Fitting an antibody to a Caulobacter toxin

The site on this Caulobacter toxin mixes oily side chains with charges of both signs, spread over helices, strands and loops. An antibody must cover the nonpolar parts without stranding charged groups away from water or a partner.

Target sequence: MSHYELTPLARFDMREIWTYTVRQWGRRVADGYIRDLSTTLEKIAREPYVGVAAEWIEEDCRKYVFRSHVIFYTPMKEGVVVARILHQQMDAPSRLG

Starting antibody Fv: VH: QVQLVQSGAEVKKPGSSVKVSCKASGGSIRKYLISWVRQAPGQGLEWMGGIIPLFDFTNYAQKFQGRVTITADESTSTAYMELSSLRSEDTAVYYCARWNLFLITPGSGNYNLYMIWGQGTTVTVSS VL: QSALTQPASVSASPGQSITISCTGTSSDGIDLDLVSWYQQHPGKAPKLLIFDVDLRISGVSHRFSGSKSGNTASLTISGLQAEDEADYYCSSPIGMFSVVFGTGTKVTVL

Predicted starting complex, target first:
Amino acid sequence: MSHYELTPLARFDMREIWTYTVRQWGRRVADGYIRDLSTTLEKIAREPYVGVAAEWIEEDCRKYVFRSHVIFYTPMKEGVVVARILHQQMDAPSRLG
Amino acid sequence: QVQLVQSGAEVKKPGSSVKVSCKASGGSIRKYLISWVRQAPGQGLEWMGGIIPLFDFTNYAQKFQGRVTITADESTSTAYMELSSLRSEDTAVYYCARWNLFLITPGSGNYNLYMIWGQGTTVTVSS
Amino acid sequence: QSALTQPASVSASPGQSITISCTGTSSDGIDLDLVSWYQQHPGKAPKLLIFDVDLRISGVSHRFSGSKSGNTASLTISGLQAEDEADYYCSSPIGMFSVVFGTGTKVTVL
């Protein structure tokens, strides 16, 4: 049974994403984006190696692009731990086109 | 062991600038948030800003926006903070700190958010 | 003005327990689930004791504990000892990669 866990910082990242999206596009858009993001996290938990290696961050770290954000996570025995969810512009040096 | 070693004390005149260095000895600065925090005599800690070299990202506290510049040189594992247009109220001890941005669940110490502080650099602004 | 408020001072006798409060609200951008606590002796850099409310750094005495309730995070020092006399600060993120420190608390051991 695969699942994802959010670190306290990753939970904070999701709250900041929601807050920003509410300010720009309203609550309904923000709730939808977070719902779709959560669905993506569940997919990653079922297929932990779907992202690309990001070993320059940590040895077992992987990343997965979801729309405007990059999900940084580490595979675990039964799923993944999400370390951070950062805006794609922040990861520009390692972006794959 | 990683240590943050800062440049020595400075005495400056009002209107001038100061640039403090922070070298990560025995380690890297690339994937970390390197923060600058100051403390005026008898006062509390005040976050000034930080840099994440990996992301080429810099952020400043609004109070210091326009006067502070934070940079990094990854080849020497050194971060810099430059504060311009100095005033007497800028007299303080200036600290750098290296913060781990990627907390991972327990294994080989993943709950140990190692934050390393430099020894501090005293900057005195007087005429 | 700091968004995290602490009492200016707290004192107690050796062996007693003290609690230092750190109050902030999410409307100010504070996240009390990410509160850290620092100890600072005179002339020294701050030392991280606790992060994420209650996670103790390796090597920090179990006499130090953290908790959170409502809009307040707390640091408790049990079995107060002379070396606990220092300044204590809480901190929280207040936005992406931005941090605020609490107003600071001077602990005096009587």
């Amino acid at each position: 049974m695969s699942h994802y866990e959010l670190t306290p910082l990753a939970r904070f990242d999701m709250r900041e994403i929601w807050t920003y999206t509410v300010r720009q596009w309203g609550r309904r858009v923000a709730d939808g984006y977070i719902r779709d993001l959560s669905t993506t996290l569940e997919k990653i938990a079922r297929e932990p190696y779907v992202g690309v290696a990001a070993e320059w961050i940590e040895e077992d770290c992987r990343k997965y692009v979801f729309r405007s954000h990059v999900i940084f996570y580490t595979p675990m025995k039964e799923g993944v731990v999400v370390a951070r969810i950062l805006h794609q512009q922040m990861d520009a040096p390692s972006r794959l086109g | 062991q990683v240590q943050l070693v800062q440049s020595g004390a400075e005495v400056k005149k009002p209107g001038s600038s100061v640039k403090v260095s922070c070298k990560a000895s025995g380690g890297s600065i690339r994937k970390y948030l390197i923060s600058w925090v100051r403390q005026a005599p008898g006062q509390g800690l005040e976050w000034m800003g930080g840099i994440i070299p990996l992301f080429d990202f810099t952020n400043y506290a609004q109070k210091f926006q326009g006067r502070v510049t934070i940079t990094a040189d990854e080849s020497t594992s050194t971060a810099y903070m430059e504060l311009s247009s100095l005033r007497s109220e800028d007299t303080a001890v200036y600290y750098c700190a290296r913060w781990n941005l990627f907390l991972i669940t327990p294994g080989s110490g993943n709950y140990n958010l190692y934050m390393i502080w430099g020894q501090g650099t005293t900057v005195t602004v007087s005429s | 003005q700091s968004a995290l408020t602490q009492p200016a001072s707290v004192s107690a006798s050796p062996g007693q327990s003290i609690t230092i409060s750190c109050t902030g609200t999410s409307s100010d951008g504070i996240d009390l689930d990410l509160v850290s606590w620092y100890q600072q002796h005179p002339g020294k850099a701050p030392k991280l004791l606790i992060f994420d409310v209650d996670l103790r750094i390796s090597g920090v005495s179990h006499r130090f504990s953290g908790s959170k309730s409502g809009n307040t995070a707390s640091l408790t020092i049990s079995g107060l000892q002379a070396e606990d006399e220092a300044d204590y600060y809480c901190s929280s993120p207040i936005g992406m990669f931005s941090v605020v420190f609490g107003t600071g608390t001077k602990v005096t051991v009587l």

Numbering runs sequentially along each chain. All structures and binding changes here are computed, not measured. Each candidate is made from and compared with the template, the best design so far.

The first candidate carries heavy-chain I104V, at a CDR-H3 residue resting against target A83. The substitution is computed to be neutral, and the template stays. Valine keeps the contact, so isoleucine's extra carbon seems dispensable at this stage.

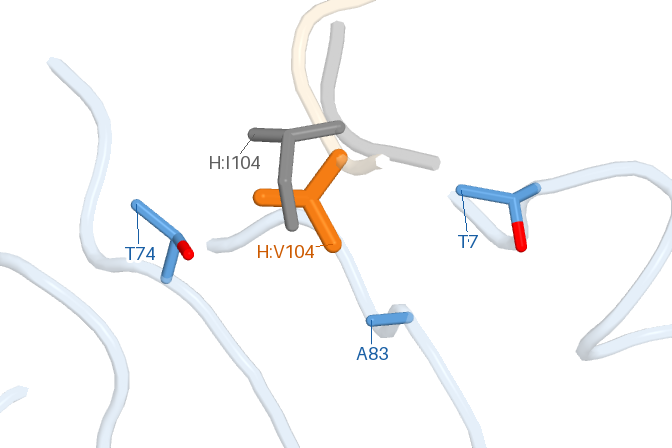
Heavy-chain I104V near target T7, T74 and A83, with the old side chain gray, the new one orange and the target blue. The close-ups each come from a single predicted structure, whose polar contacts are dashed; some don't hold up in repeat predictions, and the text doesn't count them.

Next come heavy-chain L54W, L101W, L103N and T105D. L54 touches target W56, the L101 backbone hydrogen-bonds to target R84, L103 grazes target T7, and T105 has no steady partner. The set is computed to be strongly unfavorable and is dropped. No reliable binding arrangement emerges. The tryptophans may crowd the interface, but blame cannot be assigned.

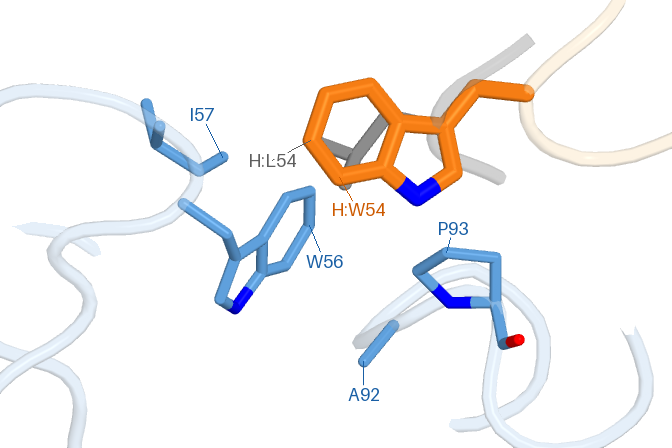
Heavy-chain L54W near target W56, I57, A92 and P93.

Heavy-chain L103R is tried with light-chain D54S, P93Y and M96P. In the template, L103 skims target T7, D54 has no lasting contact, P93 meets target F12 and M96 meets target E16. The computed effect is neutral, leaving the template unchanged. R103 forms a salt bridge with target E58 and Y93 covers target L9 as well as F12. However, P96 makes only glancing contacts and the heavy-chain L101 hydrogen bond disappears, so gains and losses may cancel.

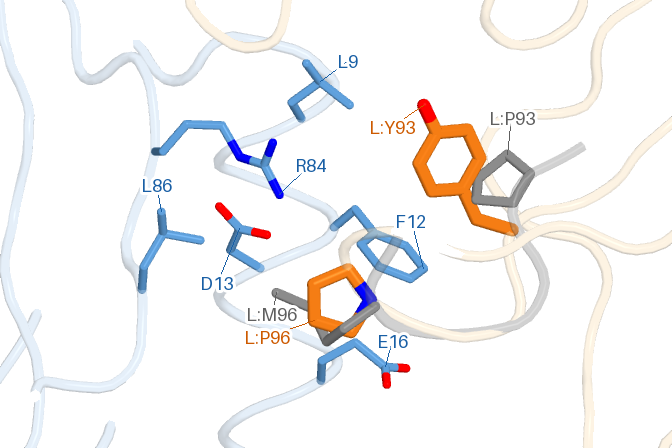
Light-chain M96P and P93Y near target L9, F12, D13, E16, R84 and L86.

Heavy-chain F57W and light-chain F97W enlarge two rings that touch target M90; F97 also lies against target R84 and L86. This candidate is computed to be unfavorable and is set aside. Both tryptophans reach M90, but W97 loses R84 and L86, suggesting that the larger ring fits poorly there.

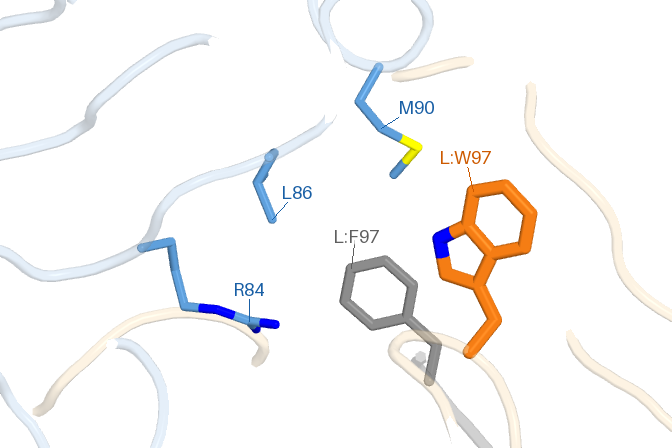
Light-chain F97W near target R84, L86 and M90.

Heavy-chain K31E, L101R and T105F arrive with light-chain S26Y. K31, in CDR-H1, salt-bridges to target E58 and both touches and hydrogen-bonds to target I57. L101 bonds to target R84, T105 is unengaged, and S26 brushes target R15. The combination is computed to be strongly unfavorable and is discarded. Its placement is uncertain, but like charges could repel, with E31 near target E58 and R101 near target R84.

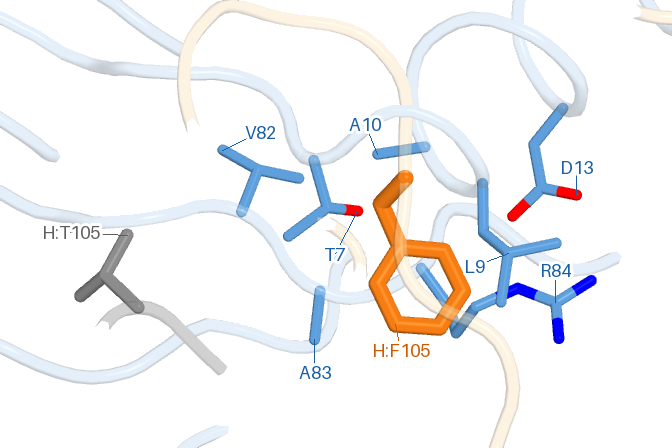
Heavy-chain T105F, overlaid on the template's pose, near target T7, L9, A10, D13, V82, A83 and R84.

Heavy-chain L101P alone alters the CDR-H3 residue whose backbone bonds to target R84. It is computed to be favorable and enters the template. The bond survives, heavy-chain N100 gains a hydrogen bond to target E58, and heavy-chain F102 reaches target L86. Proline can still accept a hydrogen bond through its carbonyl, and its ring probably steadies the loop in a suitable shape.

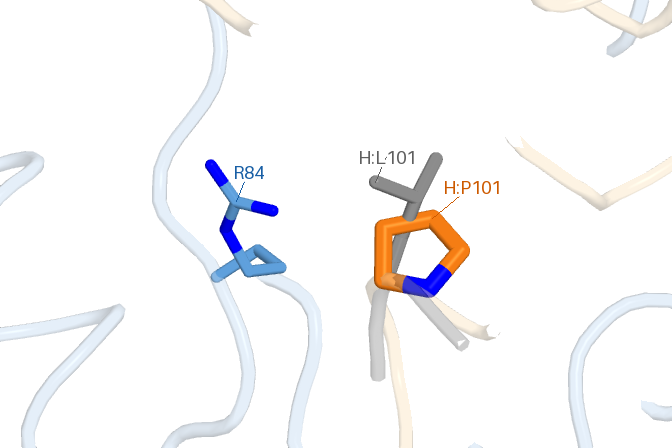
Heavy-chain L101P beside target R84.

Heavy-chain F102Y is paired with light-chain I30T. F102 nestles among target I57, F72, R84 and L86, while I30 only grazes target R15. The pair is computed to be strongly unfavorable and is not kept. No dependable complex is predicted. Burying a hydroxyl in a mostly oily pocket could be costly, though I30T may also contribute.

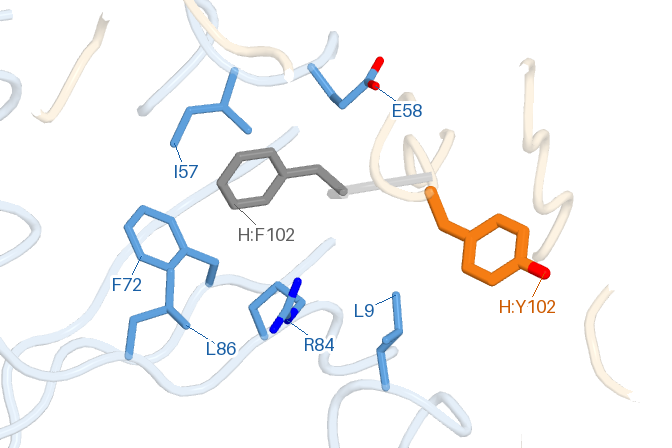
Heavy-chain F102Y, overlaid on the template's pose, near target L9, I57, E58, F72, R84 and L86.

The following candidate combines heavy-chain P101I, F102Q and I104M with light-chain G95L. P101 bonds to target R84, F102 fills the pocket beside it, I104 touches target V81 and A83, and G95 skims target F12 and E16. Computed to be strongly unfavorable, it leaves the template in place. Its position on the toxin is unresolved. Losing proline's rigidity and putting a polar amide in the pocket are both plausible causes.

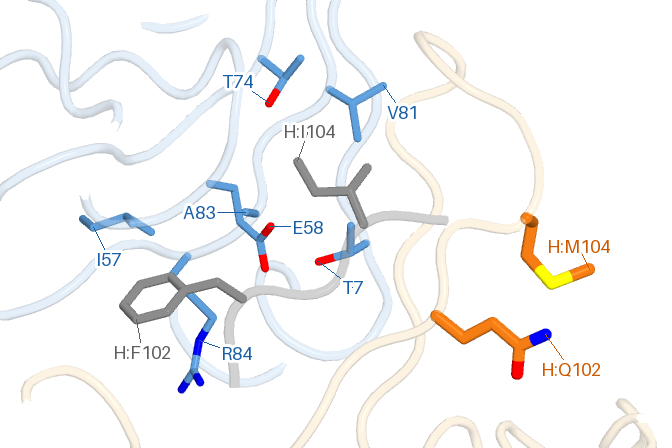
Heavy-chain F102Q and I104M, overlaid on the template's pose, near target T7, I57, E58, T74, V81, A83 and R84.

Heavy-chain K31H and light-chain G95D replace the lysine engaging target I57 and E58 and the glycine close to target F12 and E16. These too are computed to be strongly unfavorable and are dropped, with no trustworthy geometry to inspect. Histidine, shorter and mostly uncharged, probably cannot sustain the salt bridge, and aspartate may repel target E16.

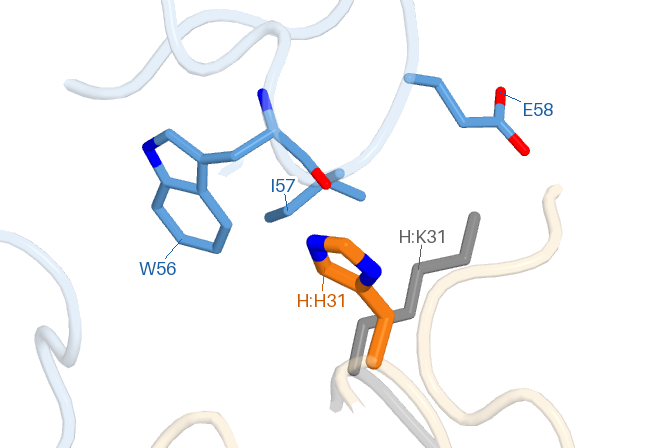
Heavy-chain K31H near target W56, I57 and E58.

Heavy-chain I29L, at a position without steady target contact, accompanies light-chain P93F, where the CDR-L3 proline touches target F12. The pair is computed to be favorable and is carried forward. F93 spans target L9 and F12, while L29 remains unengaged. Heavy-chain L103 gains target L9, and I104 gains target E58 and C61, though some contacts elsewhere lapse. Better coverage of the nonpolar helix face is a likely reason, but the similar reach of tyrosine brought no net gain earlier, and neither substitution is tested alone.

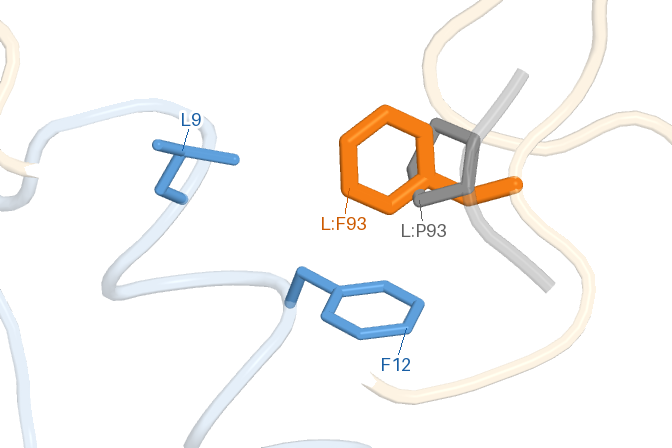
Light-chain P93F beside target L9 and F12.

Heavy-chain L54V and D56G are combined with light-chain L34V and M96T. L54 touches target W56, D56 brushes target R95, L34 lies against target P8 and F12, and M96 now meets target M90. The set is computed to be favorable and becomes the template. V54 keeps its partner, G56 has none, and V34 shifts to target L9 and F12. T96 retains M90 and adds a backbone hydrogen bond to target R84, while heavy-chain F102 and light-chain F97 regain target L86. Smaller side chains may let the loops settle closer, although the credit cannot be divided.

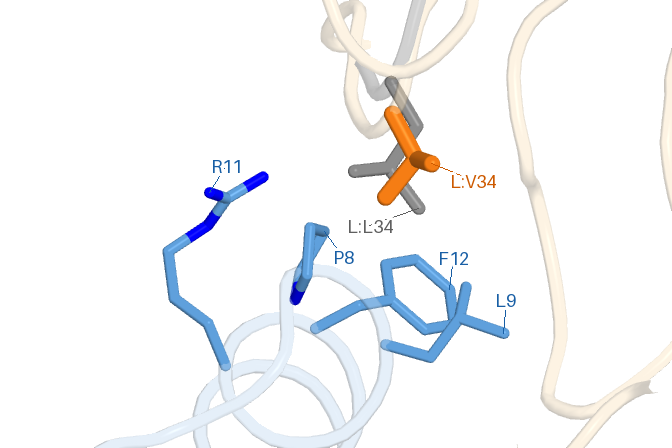
Light-chain L34V near target P8, L9, R11 and F12.

Heavy-chain L103M changes a leucine now lying along target T7, P8 and L9. The computed result is essentially unchanged, so leucine stays. Methionine covers the same residues, suggesting that either nonpolar chain suffices.

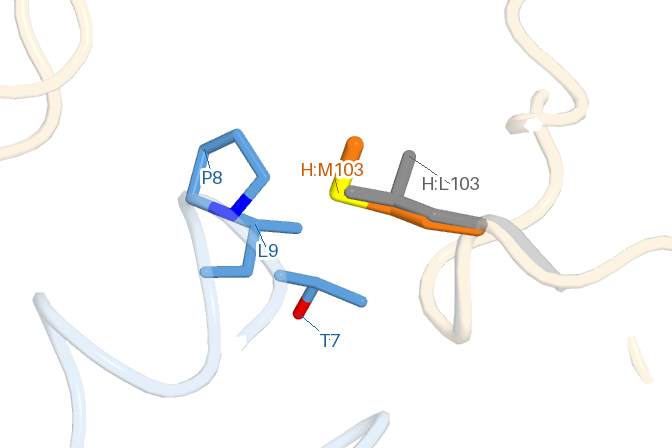
Heavy-chain L103M near target T7, P8 and L9.

Light-chain D52S and F97N come next. D52, in CDR-L2, touches target P8 and salt-bridges to target R11, while F97 rests on target R84 and L86. The candidate is computed to be strongly unfavorable and is rejected. S52 keeps P8 but loses the salt bridge. N97 hydrogen-bonds to R84, yet the ring's contacts vanish, as does the light-chain T96 bond. The new polar contact apparently cannot repay these losses.

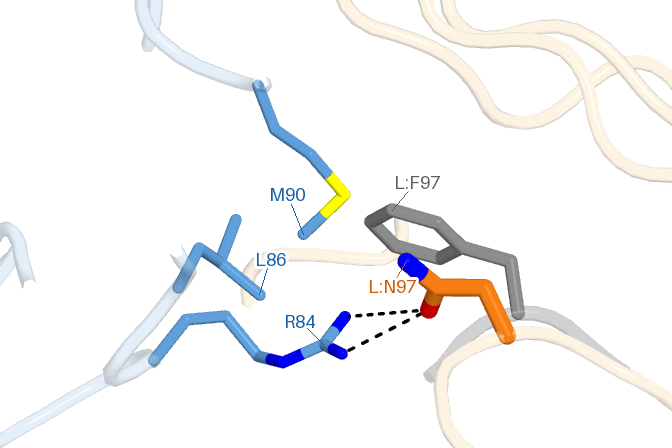
Light-chain F97N near target R84, L86 and M90.

Light-chain I94V trims a residue that only skims target F12 and E16. It is computed to make little difference and is not adopted. Valine stays equally peripheral, which probably explains the tolerance.

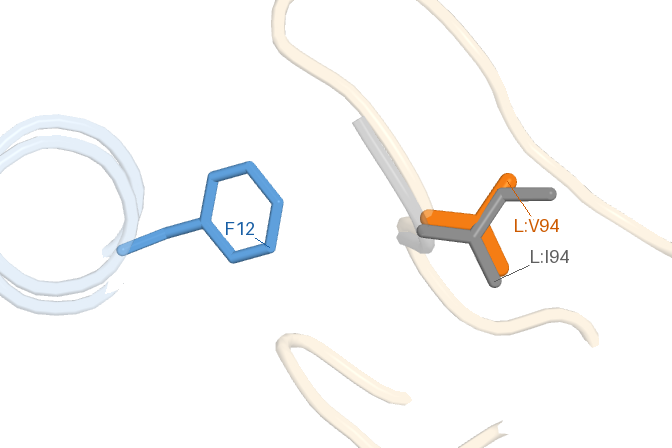
Light-chain I94V beside target F12.

Heavy-chain F57K and light-chain F93W replace rings touching target M90 and target L9 and F12, respectively. Together they are computed to be unfavorable, and the template holds. Both keep their partners, but heavy-chain F102 loses target L86, light-chain F51 loses target L9, and light-chain F97 loses target R84. Tryptophan may displace its neighbors, or lysine may suit methionine poorly.

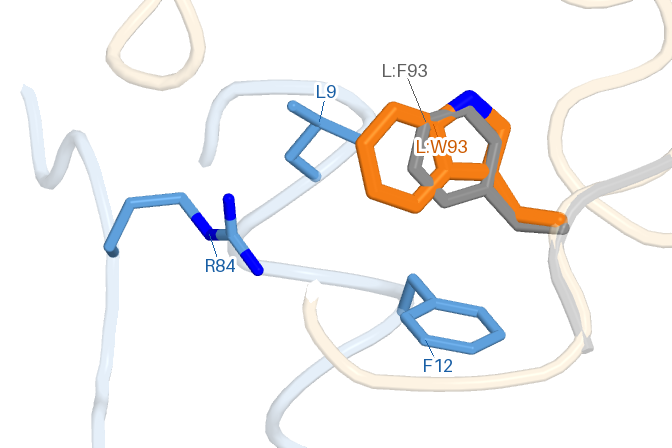
Light-chain F93W near target L9, F12 and R84.

The best design carries heavy-chain I29L, L54V, D56G and L101P with light-chain L34V, P93F and M96T, and is predicted to bind far better than the start.

Final sequence: VH: QVQLVQSGAEVKKPGSSVKVSCKASGGSLRKYLISWVRQAPGQGLEWMGGIIPVFGFTNYAQKFQGRVTITADESTSTAYMELSSLRSEDTAVYYCARWNPFLITPGSGNYNLYMIWGQGTTVTVSS VL: QSALTQPASVSASPGQSITISCTGTSSDGIDLDVVSWYQQHPGKAPKLLIFDVDLRISGVSHRFSGSKSGNTASLTISGLQAEDEADYYCSSFIGTFSVVFGTGTKVTVL

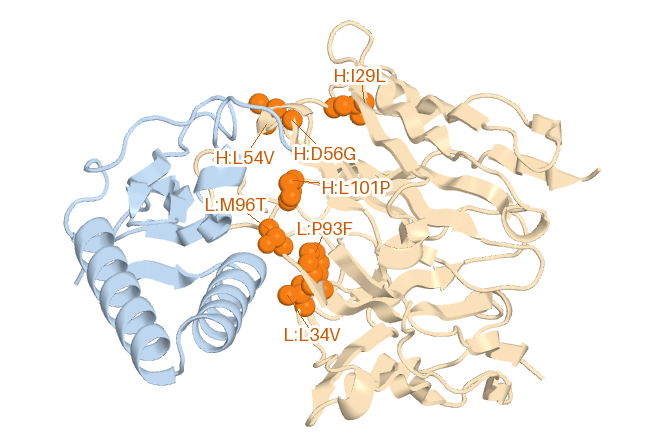
The final complex, with the target pale blue, the antibody pale orange and the changed side chains as orange spheres.

The predictions favor nonpolar cover for the target's oily patches. Heavy-chain F102 sits among target I57, F72, A83, R84 and L86, with light-chain F97 alongside at R84 and L86. Light-chain F93 and V34 cover target L9 and F12, and heavy-chain F57 covers target M90. Heavy-chain 103 and 104 carry aliphatic side chains that tolerate modest changes.

Polar contacts complete the modelled fit. Target R84 bonds to the backbones of heavy-chain P101 and light-chain T96, and the proline is the only gain isolated to one substitution. Target E58 pairs with heavy-chain K31, while target R11 and R15 meet light-chain D31, D33 and D52. The predictions lean against removing these charge pairs, making the interface phenylalanines polar, or introducing tryptophan at the contact positions tried, though each warning rests on candidates with several substitutions.